Designing a minibinder against the cytoplasmic protein USSDB7A

The target is USSDB7A, a cytoplasmic protein from Acidobacteriaceae, and the sequence used here may be just one domain of it.

Target sequence: MSDQGVDYFLKLDGAQGESQHISHTNEIRVLNWSWGGYSESTVGRTQGSGAGKVTMEPITIVAELDSAYTKLAGFLTQGKHISSGTLSAVKQGSNNQDFITIQLTEVFVASMNVTASGQVPVVNLTLTYKSINTQYKMQNAQGNLTTAGTHTYDASTNQTS

The binder is an 81-residue miniprotein.

Starting binder sequence: DDDEEKLEKIKSIVSRFAEKRGIKSEEIERKGKKFLRYYITIDDFDELLRLLMENGFDPDEILKYLMFLFFSFIPENERNQ

Here is the predicted structure of the unmutated complex.
């Protein structure tokens, strides 16, 4: 019974995609994405409350090729920042509600390429950001999603909150 | 070293969760150090978050510490490639 579908959507200011999902109309449909980081000083060398030793990587996204492509290419070639972006995860059967939301500020398209070796061409994106906020929501007894946790990392100051 | 202890506990729980669920991983290297990247569905990730809360971690803490792990979020049909 774990054949539950999963939809990912990327909204980037100034770059409309082709999604027709009722809660994410004109967003970019994402197939998969990756994010992570590491502490350069993991054992016995941490300098206390988390300042100064963290490396967080850009977000890597595999998206369906759609009408957003030309705007994304423009952002890349002009080195122009995008004021905000949102990556949303929606389980089918959750009344079209986002249960994980990633909010990005001052986004840059750091790299972009198209891969057409499969049946569906995809755009591979790497996005950098000034800040990233993760919001996680849980279903309550009524089936509605309520915020369970949030966390913010600011790459310009290397601080979390 | 409270942050180090919590991160190591979370890494241990994630590793056991991944083994139990057949979640595939790949070794990656950054600045001469080795890390694991987990290829996880969003449903398994949701269950992992719930497991961590059952183990006494606050949701905000969980999100804080999981940013020090590498996750690739894949669709369900790629789970058992």
């Amino acid at each position: 019974m774990s054949d539950q579908g999963v939809d990912y959507f990327l909204k980037l200011d100034g770059a409309q995609g082709e999604s027709q999902h009722i809660s994410h109309t004109n967003e970019i449909r994402v197939l998969n994405w990756s994010w992570g980081g590491y502490s350069e000083s993991t054992v016995g060398r941490t300098q206390g409350s988390g300042a100064g030793k963290v490396t967080m990587e850009p977000i890597t996204i595999v998206a369906e090729l759609d009408s957003a492509y030309t705007k994304l290419a423009g952002f890349l070639t002009q080195g122009k920042h995008i004021s905000s972006g949102t990556l949303s995860a929606v389980k089918q059967g959750s009344n079209n509600q986002d249960f994980i939301t990633i909010q990005l500020t001052e986004v840059f398209v750091a790299s972009m390429n198209v891969t057409a070796s499969g049946q569906v061409p995809v755009v591979n994106l790497t996005l950098t950001y000034k800040s990233i906020n993760t919001q996680y929501k849980m279903q309550n007894a009524q089936g509605n999603l309520t915020t369970a946790g949030t966390h913010t990392y600011d790459a310009s100051t290397n601080q979390t909150s | 070293d409270d942050d180090e202890e919590k991160l190591e506990k979370i890494k241990s729980i994630v590793s056991r969760f991944a083994e139990k669920r057949g979640i595939k991983s790949e070794e990656i290297e950054r600045k001469g150090k080795k890390f694991l990247r987990y290829y996880i569905t969003i449903d398994d990730f949701d269950e992992l978050l719930r497991l961590l809360m059952e183990n006494g971690f606050d949701p905000d803490e969980i999100l804080k510490y999981l940013m020090f792990l590498f996750f690739s979020f894949i669709p369900e049909n790629e789970r058992n490639q």

The target's site consists largely of strands. The stretch from W33 to E40 offers backbone hydrogen bonds and aromatic side chains. Other parts of the site include V6, Y8, K91, F99 and I100, and the region around Y136, M138 and A148 to H151. The binder meets this surface with helices 2 and 3 and its own strands.

Every structure and every effect on binding described here is a computational prediction, not a measurement. Each mutant is made from the running best, initially the starting design, and compared with it. Edits always refer to binder residues.

1. Binder D43, in helix 2, forms a salt bridge with target K91. In helix 3, L63 rests on target T134, Y136, G149 and T150, while M67 reaches target W35, M56, H151, Y153 and T160. Should we expect D43E/L63N/M67P to leave binding intact, or change it? The prediction is a large change for the worse, with no reliable bound structure. Proline may distort the helix, and asparagine is a polar substitute for a packing leucine, but neither can be singled out.

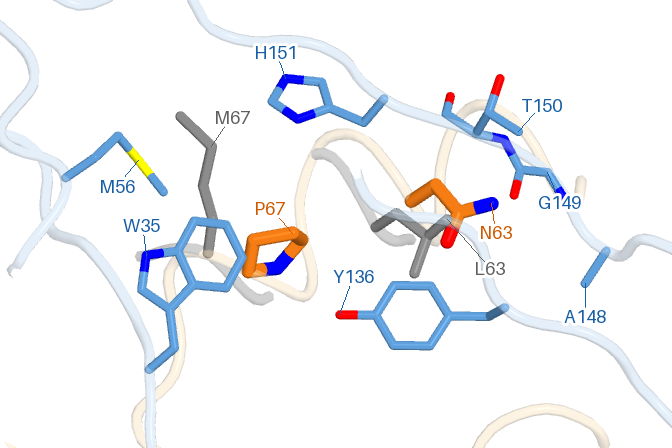
M67P and L63N near target W35, M56, Y136 and H151, with old side chains in gray, new ones in orange and target residues in blue. Throughout, dashed lines are the polar contacts of just the one model drawn; the text counts only contacts that most of the models share.

2. Binder loop residue K31 pairs with target E40, and P59 in helix 3 touches target A148. F73, in strand 3, lies against target W33 and hydrogen-bonds to it through the backbone. Would passing over K31R/P59A/F73L mean missing a better binder? No, predicted binding is about the same, and the running best stays. All these contacts survive, and L73 also reaches target W35. The edits probably preserve what is useful here: a positive charge, a compact side chain and a hydrophobic strand residue.

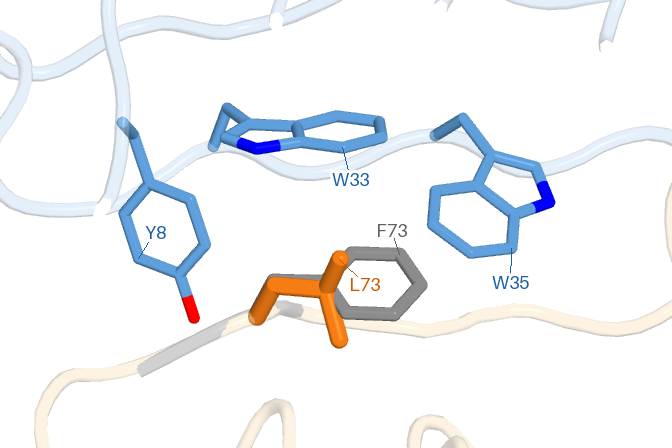
F73L beside target Y8, W33 and W35.

3. Binder R30, in strand 1, lies on target Y38 and forms a salt bridge with target E57. I42, in helix 2, sits among target V6, Y8, A89, F99 and I100, and L63 lies by target Y136. How is binding affected by R30I/I42W/L63I? Very negatively, in the prediction, which yields no dependable complex. Tryptophan may be too bulky for its spot, and branched isoleucine may fit helix 3 poorly, though the effects cannot be separated.

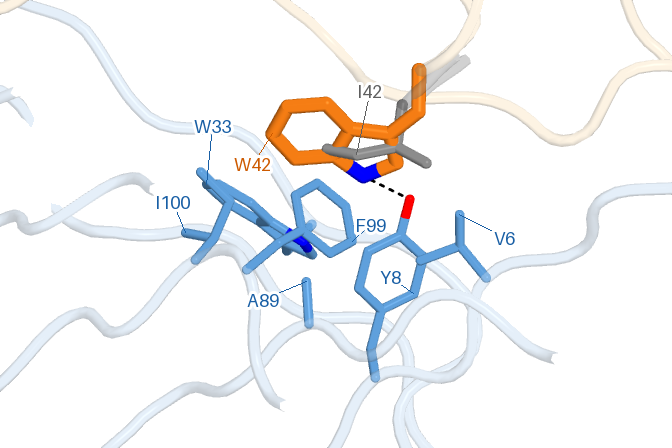
I42W among target V6, Y8, A89, F99 and I100.

4. Binder R50, in helix 2, leans on target M138, while M67 and F73 contact target W35 and W33, respectively. Does R50V/M67E/F73W disrupt association with the target? Yes, modelled association is severely disrupted, and the binder's placement becomes uncertain. A charge beside the target's hydrophobic W35 and M56 could be costly, although the other edits may contribute.

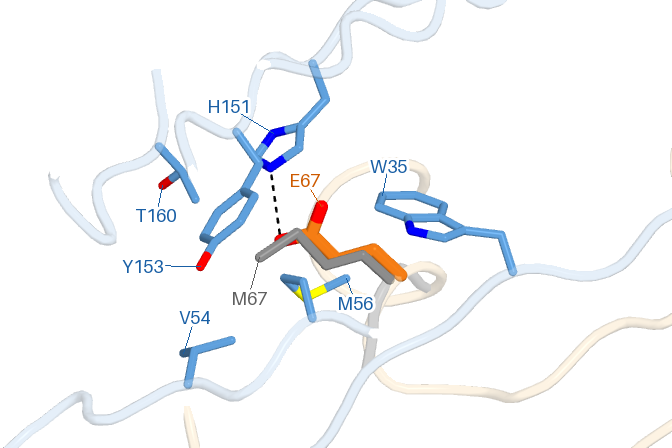
M67E near target W35, V54, M56 and H151.

5. Binder E78, in a loop near the C-terminus, only grazes target N32. Would swapping the running best for the E78Q mutant improve our hit? No, it is a predicted setback. Q78 makes no lasting target contact. Elsewhere, binder K33, I42 and F45 lose contacts while F45 and F71 gain others. The edited residue's own contacts do not explain the decline.

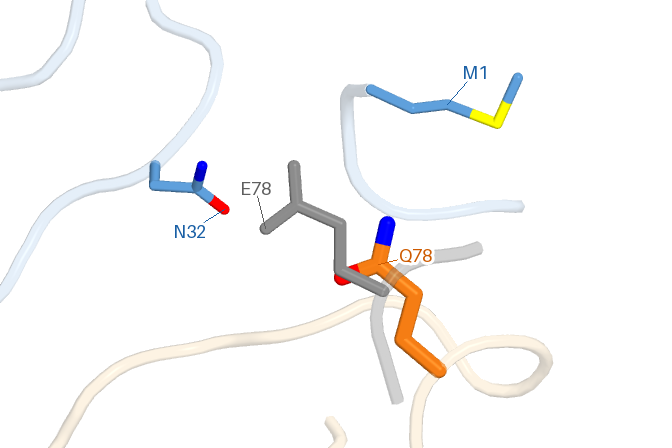
E78Q with target M1 and N32.

6. In binder helix 3, L63 packs by target Y136, and F68 covers target Y38 and V54. F71, in strand 3, pairs its backbone with target W35. Is L63Q/F68S/F71A tolerated without loss of affinity? No, predicted affinity falls sharply, and no convincing complex emerges. Removing three large hydrophobic side chains together probably strips too much packing from the interface or the binder's own fold.

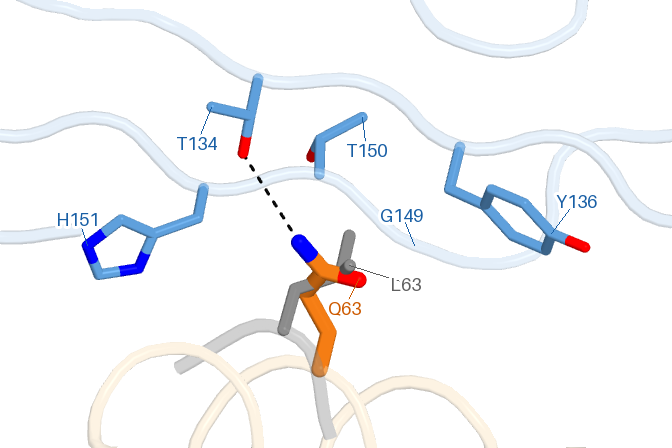
L63Q beside target T134, Y136, G149 and T150.

7. Binder L63 fits against target T134, Y136, G149 and T150. Of two loop residues, L69 brushes target W35 to G37, and R79 has no regular partner on the target. Should we expect L63Y/L69Y/R79Q to change binding? Yes, the prediction is much worse and gives no trustworthy arrangement. Asparagine, isoleucine, glutamine and tyrosine at 63 have now all appeared in mutants that fare badly. This suggests a close fit for leucine, though other edits accompany every replacement.

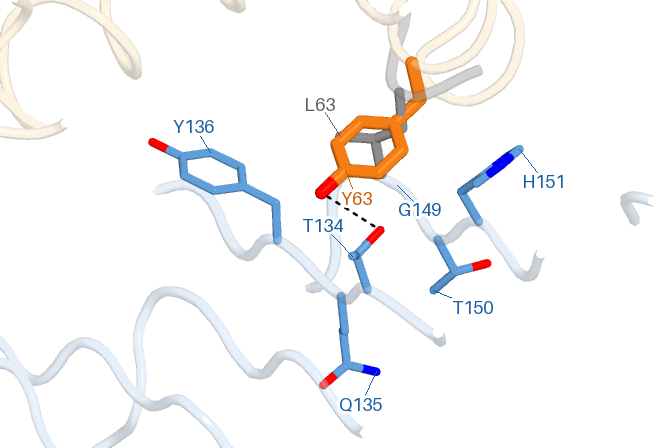
L63Y beside target T134, Y136, T150 and H151.

8. Binder L49, in helix 2, rests against target Y136. Would passing over L49A mean missing a better binder? No, predicted binding declines steeply. A49 still touches target Y136 and even reaches M138, but binder R30, I42 and M67 each lose some packing. Leucine's bulk probably helps seat the helix against the tyrosine, which the methyl group of alanine may touch without supporting.

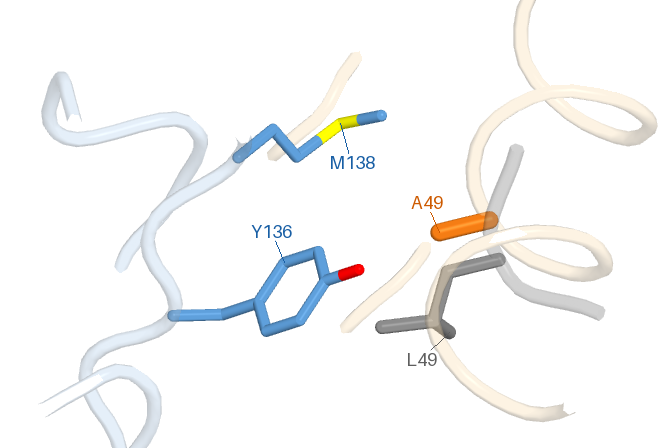
L49A next to target Y136 and M138.

9. Binder K33, in strand 2, hydrogen-bonds to the backbone of target E40, and I42 occupies the patch around target V6, Y8 and F99. How is binding affected by K33R/I42A? Positively, by prediction, and this mutant becomes the running best. R33 hydrogen-bonds to target T42 and the backbone of S39, and lies against target V43. A42 gives up target A89 and I100 but keeps V6, Y8 and F99, adding a hydrogen bond from its backbone to Y8. A small residue may let the helix settle closer, consistent with the earlier tryptophan result, but arginine's reach could equally account for the gain.

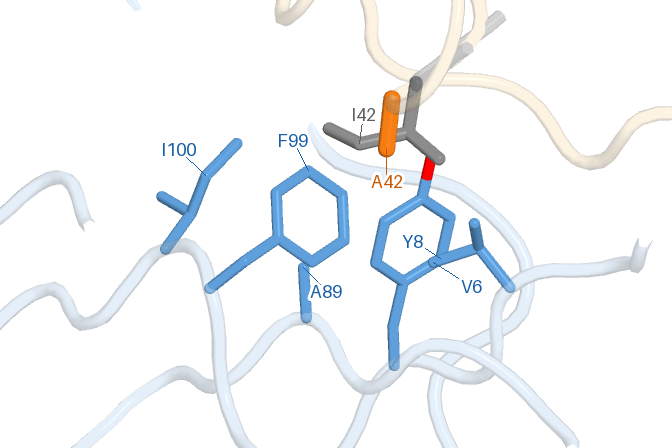
I42A among target V6, Y8, A89, F99 and I100.

10. Binder P59, in helix 3, touches target A148. Does P59T disrupt association? No, computed association is essentially unaffected, so the running best keeps proline. T59 contacts target A148 and G149 and hydrogen-bonds to the A148 backbone. The new bond may merely replace one made with water, bringing little net benefit.

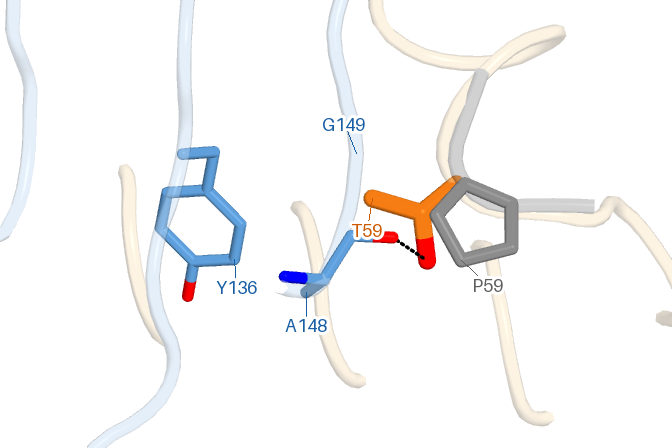
P59T near target Y136, A148 and G149.

11. Binder D60, also in helix 3, hydrogen-bonds to the backbone of target T150. Would swapping the running best for the D60G mutant improve our hit? No, the prediction is a step backward. G60 only skims target G149 to H151. Glycine has no side chain to make the bond, and its flexibility may also loosen the helix.

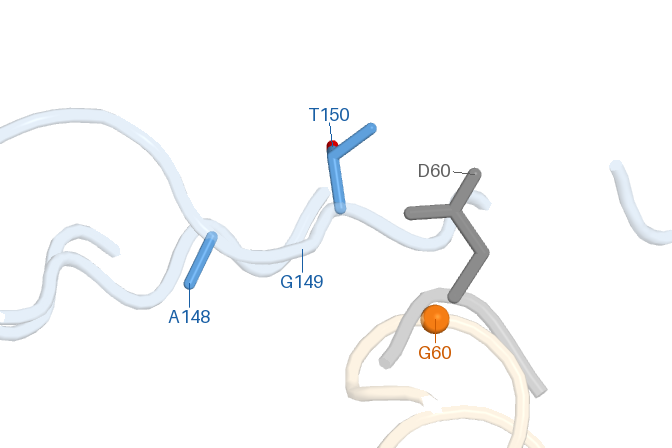
D60G near target A148, G149 and T150.

12. Binder R50 lies along target M138 and now also hydrogen-bonds to the backbone of target Q139. The backbone of binder I74, in a loop, bonds to target Y8. Is R50V/I74M tolerated without loss of affinity? No, modelled affinity drops. M74 keeps its bond and gains target N32, and binder P75 and E76 add contacts, but V50 hardly reaches target Y136 or M138. The lost reach at 50 is a plausible cause, although it is not tested alone.

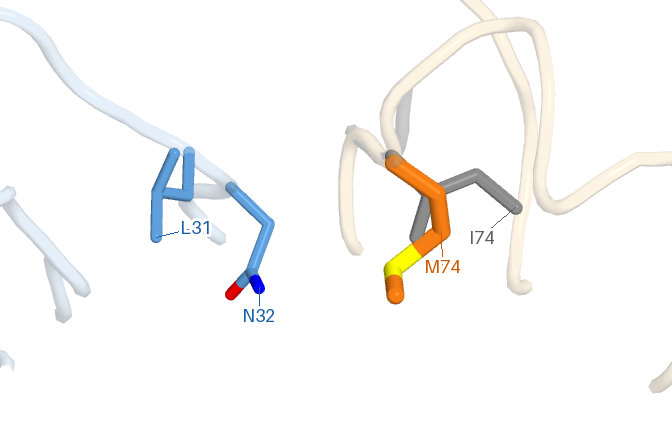
I74M beside target L31 and N32.

13. Binder P59 touches target A148, F71 pairs with the backbone of target W35, and loop residue P75 lightly brushes target Y8, L31 and N32. Should we expect P59Q/F71K/P75V to leave binding intact? No, the predicted change is large and unfavorable, with no credible bound structure. Both mutants that replace F71 fare badly, hinting that its ring supports the pairing strand, but neither isolates it.

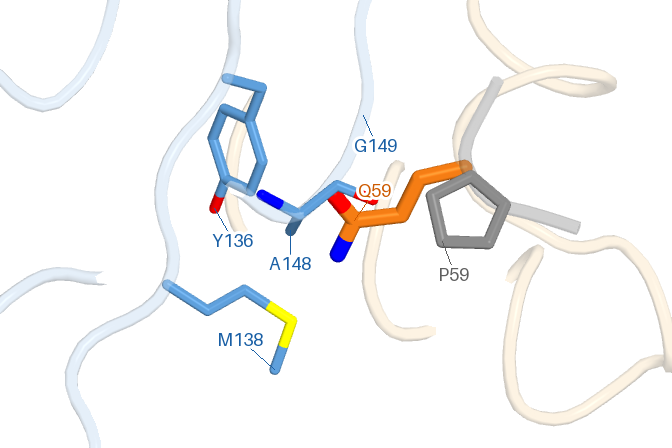
P59Q near target Y136, M138, A148 and G149.

14. Binder M67, in helix 3, stretches across target W35, M56, H151, Y153 and T160, and its backbone bonds to that of target G37. Would passing over M67S mean missing a better binder? Yes, it is predicted to bind better and becomes the running best. S67 retains only target W35, M56 and the G37 bond. However, binder F45 and L66 now pack against target W35, and binder L69 gains a backbone bond to target G37. A small, neutral residue may let its neighbors close in, without the backbone strain of proline or the charge of glutamate.

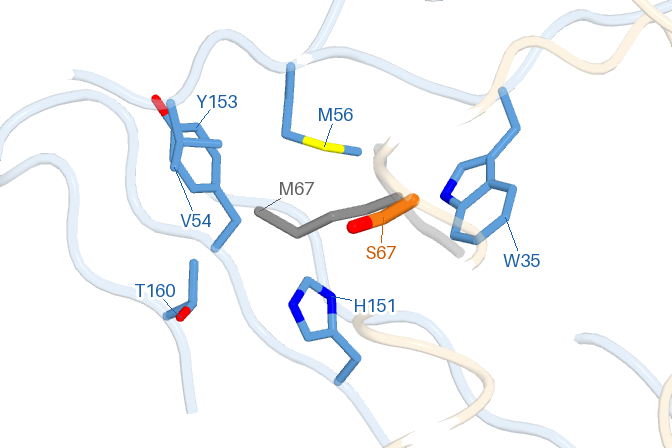
M67S near target W35, M56, H151 and Y153.

15. Binder D43 now has only glancing contact with target Q4 to V6 and K91. F68 covers target Y38 and V54, and F70, in strand 3, lies on target G37, Y38 and E57. How is binding affected by D43N/F68L/F70P? Favorably, in the prediction, and all three edits enter the running best. N43 hydrogen-bonds to the backbone of target Q4, L68 keeps target V54, and P70 scarcely meets the target. Binder F73 gains target W35, while binder E78 loses a bond to target N32. The new bond or a better-shaped approach to the strand could explain the gain, but no edit earns the credit alone.

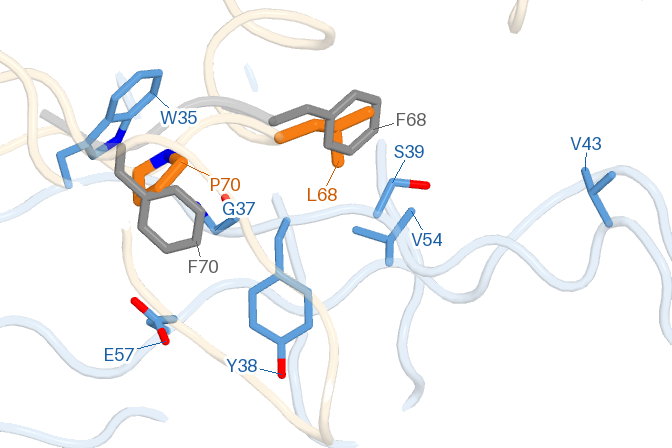
F68L and F70P near target G37, Y38, V54 and E57.

16. Binder R30 contacts target Y38 and E57, and D60 bonds to the backbone of target T150. D46, in helix 2, forms a salt bridge with target K91, hydrogen-bonds to target Y136 and lies against target F99. Does R30I/D46E/D60S disrupt association? No, predicted association is about the same, and the running best is retained. E46 and S60 reproduce the old contacts, so the acid and the hydrogen bond seem to matter more than the exact residues. I30 keeps target Y38 but loses the E57 salt bridge, which binder R37 takes up, perhaps compensating.

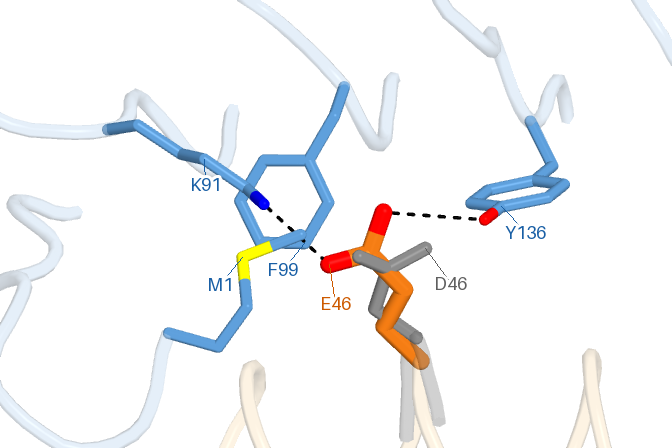
D46E beside target K91, F99 and Y136.

17. Binder F35, in strand 2, packs against target Y38. Would swapping the running best for the F35L mutant improve our hit? No, it is a major predicted setback, leaving no dependable complex. Leucine is hydrophobic too, so the size or flatness of the ring probably matters, either against the tyrosine or within the binder's fold.

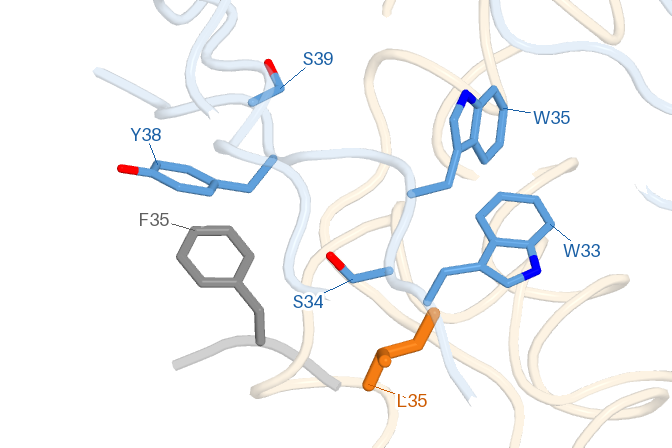
F35L, laid onto the earlier design's pose, with target W33, W35, Y38 and S39.

The overall best is the mutant from trial 15, which carries K33R/I42A/D43N/M67S/F68L/F70P. Its interface is confidently modelled, and its predicted binding is far better than that of the starting design.

Final binder sequence: DDDEEKLEKIKSIVSRFAEKRGIKSEEIERKGRKFLRYYITANDFDELLRLLMENGFDPDEILKYLSLLPFSFIPENERNQ

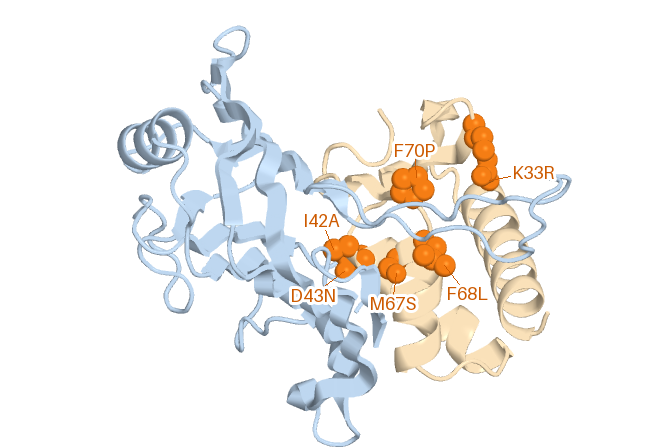
The whole final complex, with the target in pale blue, the binder in pale orange and side chains that differ from the start as orange spheres.

The predictions favor a binder that pairs its backbone with target W33, W35 and G37, here through positions 73, 71, 69 and 67, and gathers hydrophobic side chains around target W35. Single edits give the clearest guidance on side chains: phenylalanine at binder 35 against target Y38, leucine at 49 against target Y136, and a small serine at 67. They also favor keeping E78, for unclear reasons, and a hydrogen-bonding side chain at 60 for target T150.

Combined edits more tentatively support L63, F71, a long arginine at 50 against target M138, and an acid at 46 facing target K91 and Y136. Binder R33 with A42 is favored as a pair, and N43, L68 and P70 as a group. Position 59 accepts proline, alanine or threonine, and 73 accepts phenylalanine or leucine.

The predictions argue against shrinking binder 35 or 49 and against glycine at 60. With less certainty, they also disfavor bulk at 42, proline or negative charge at 67, and replacing L63 or F71.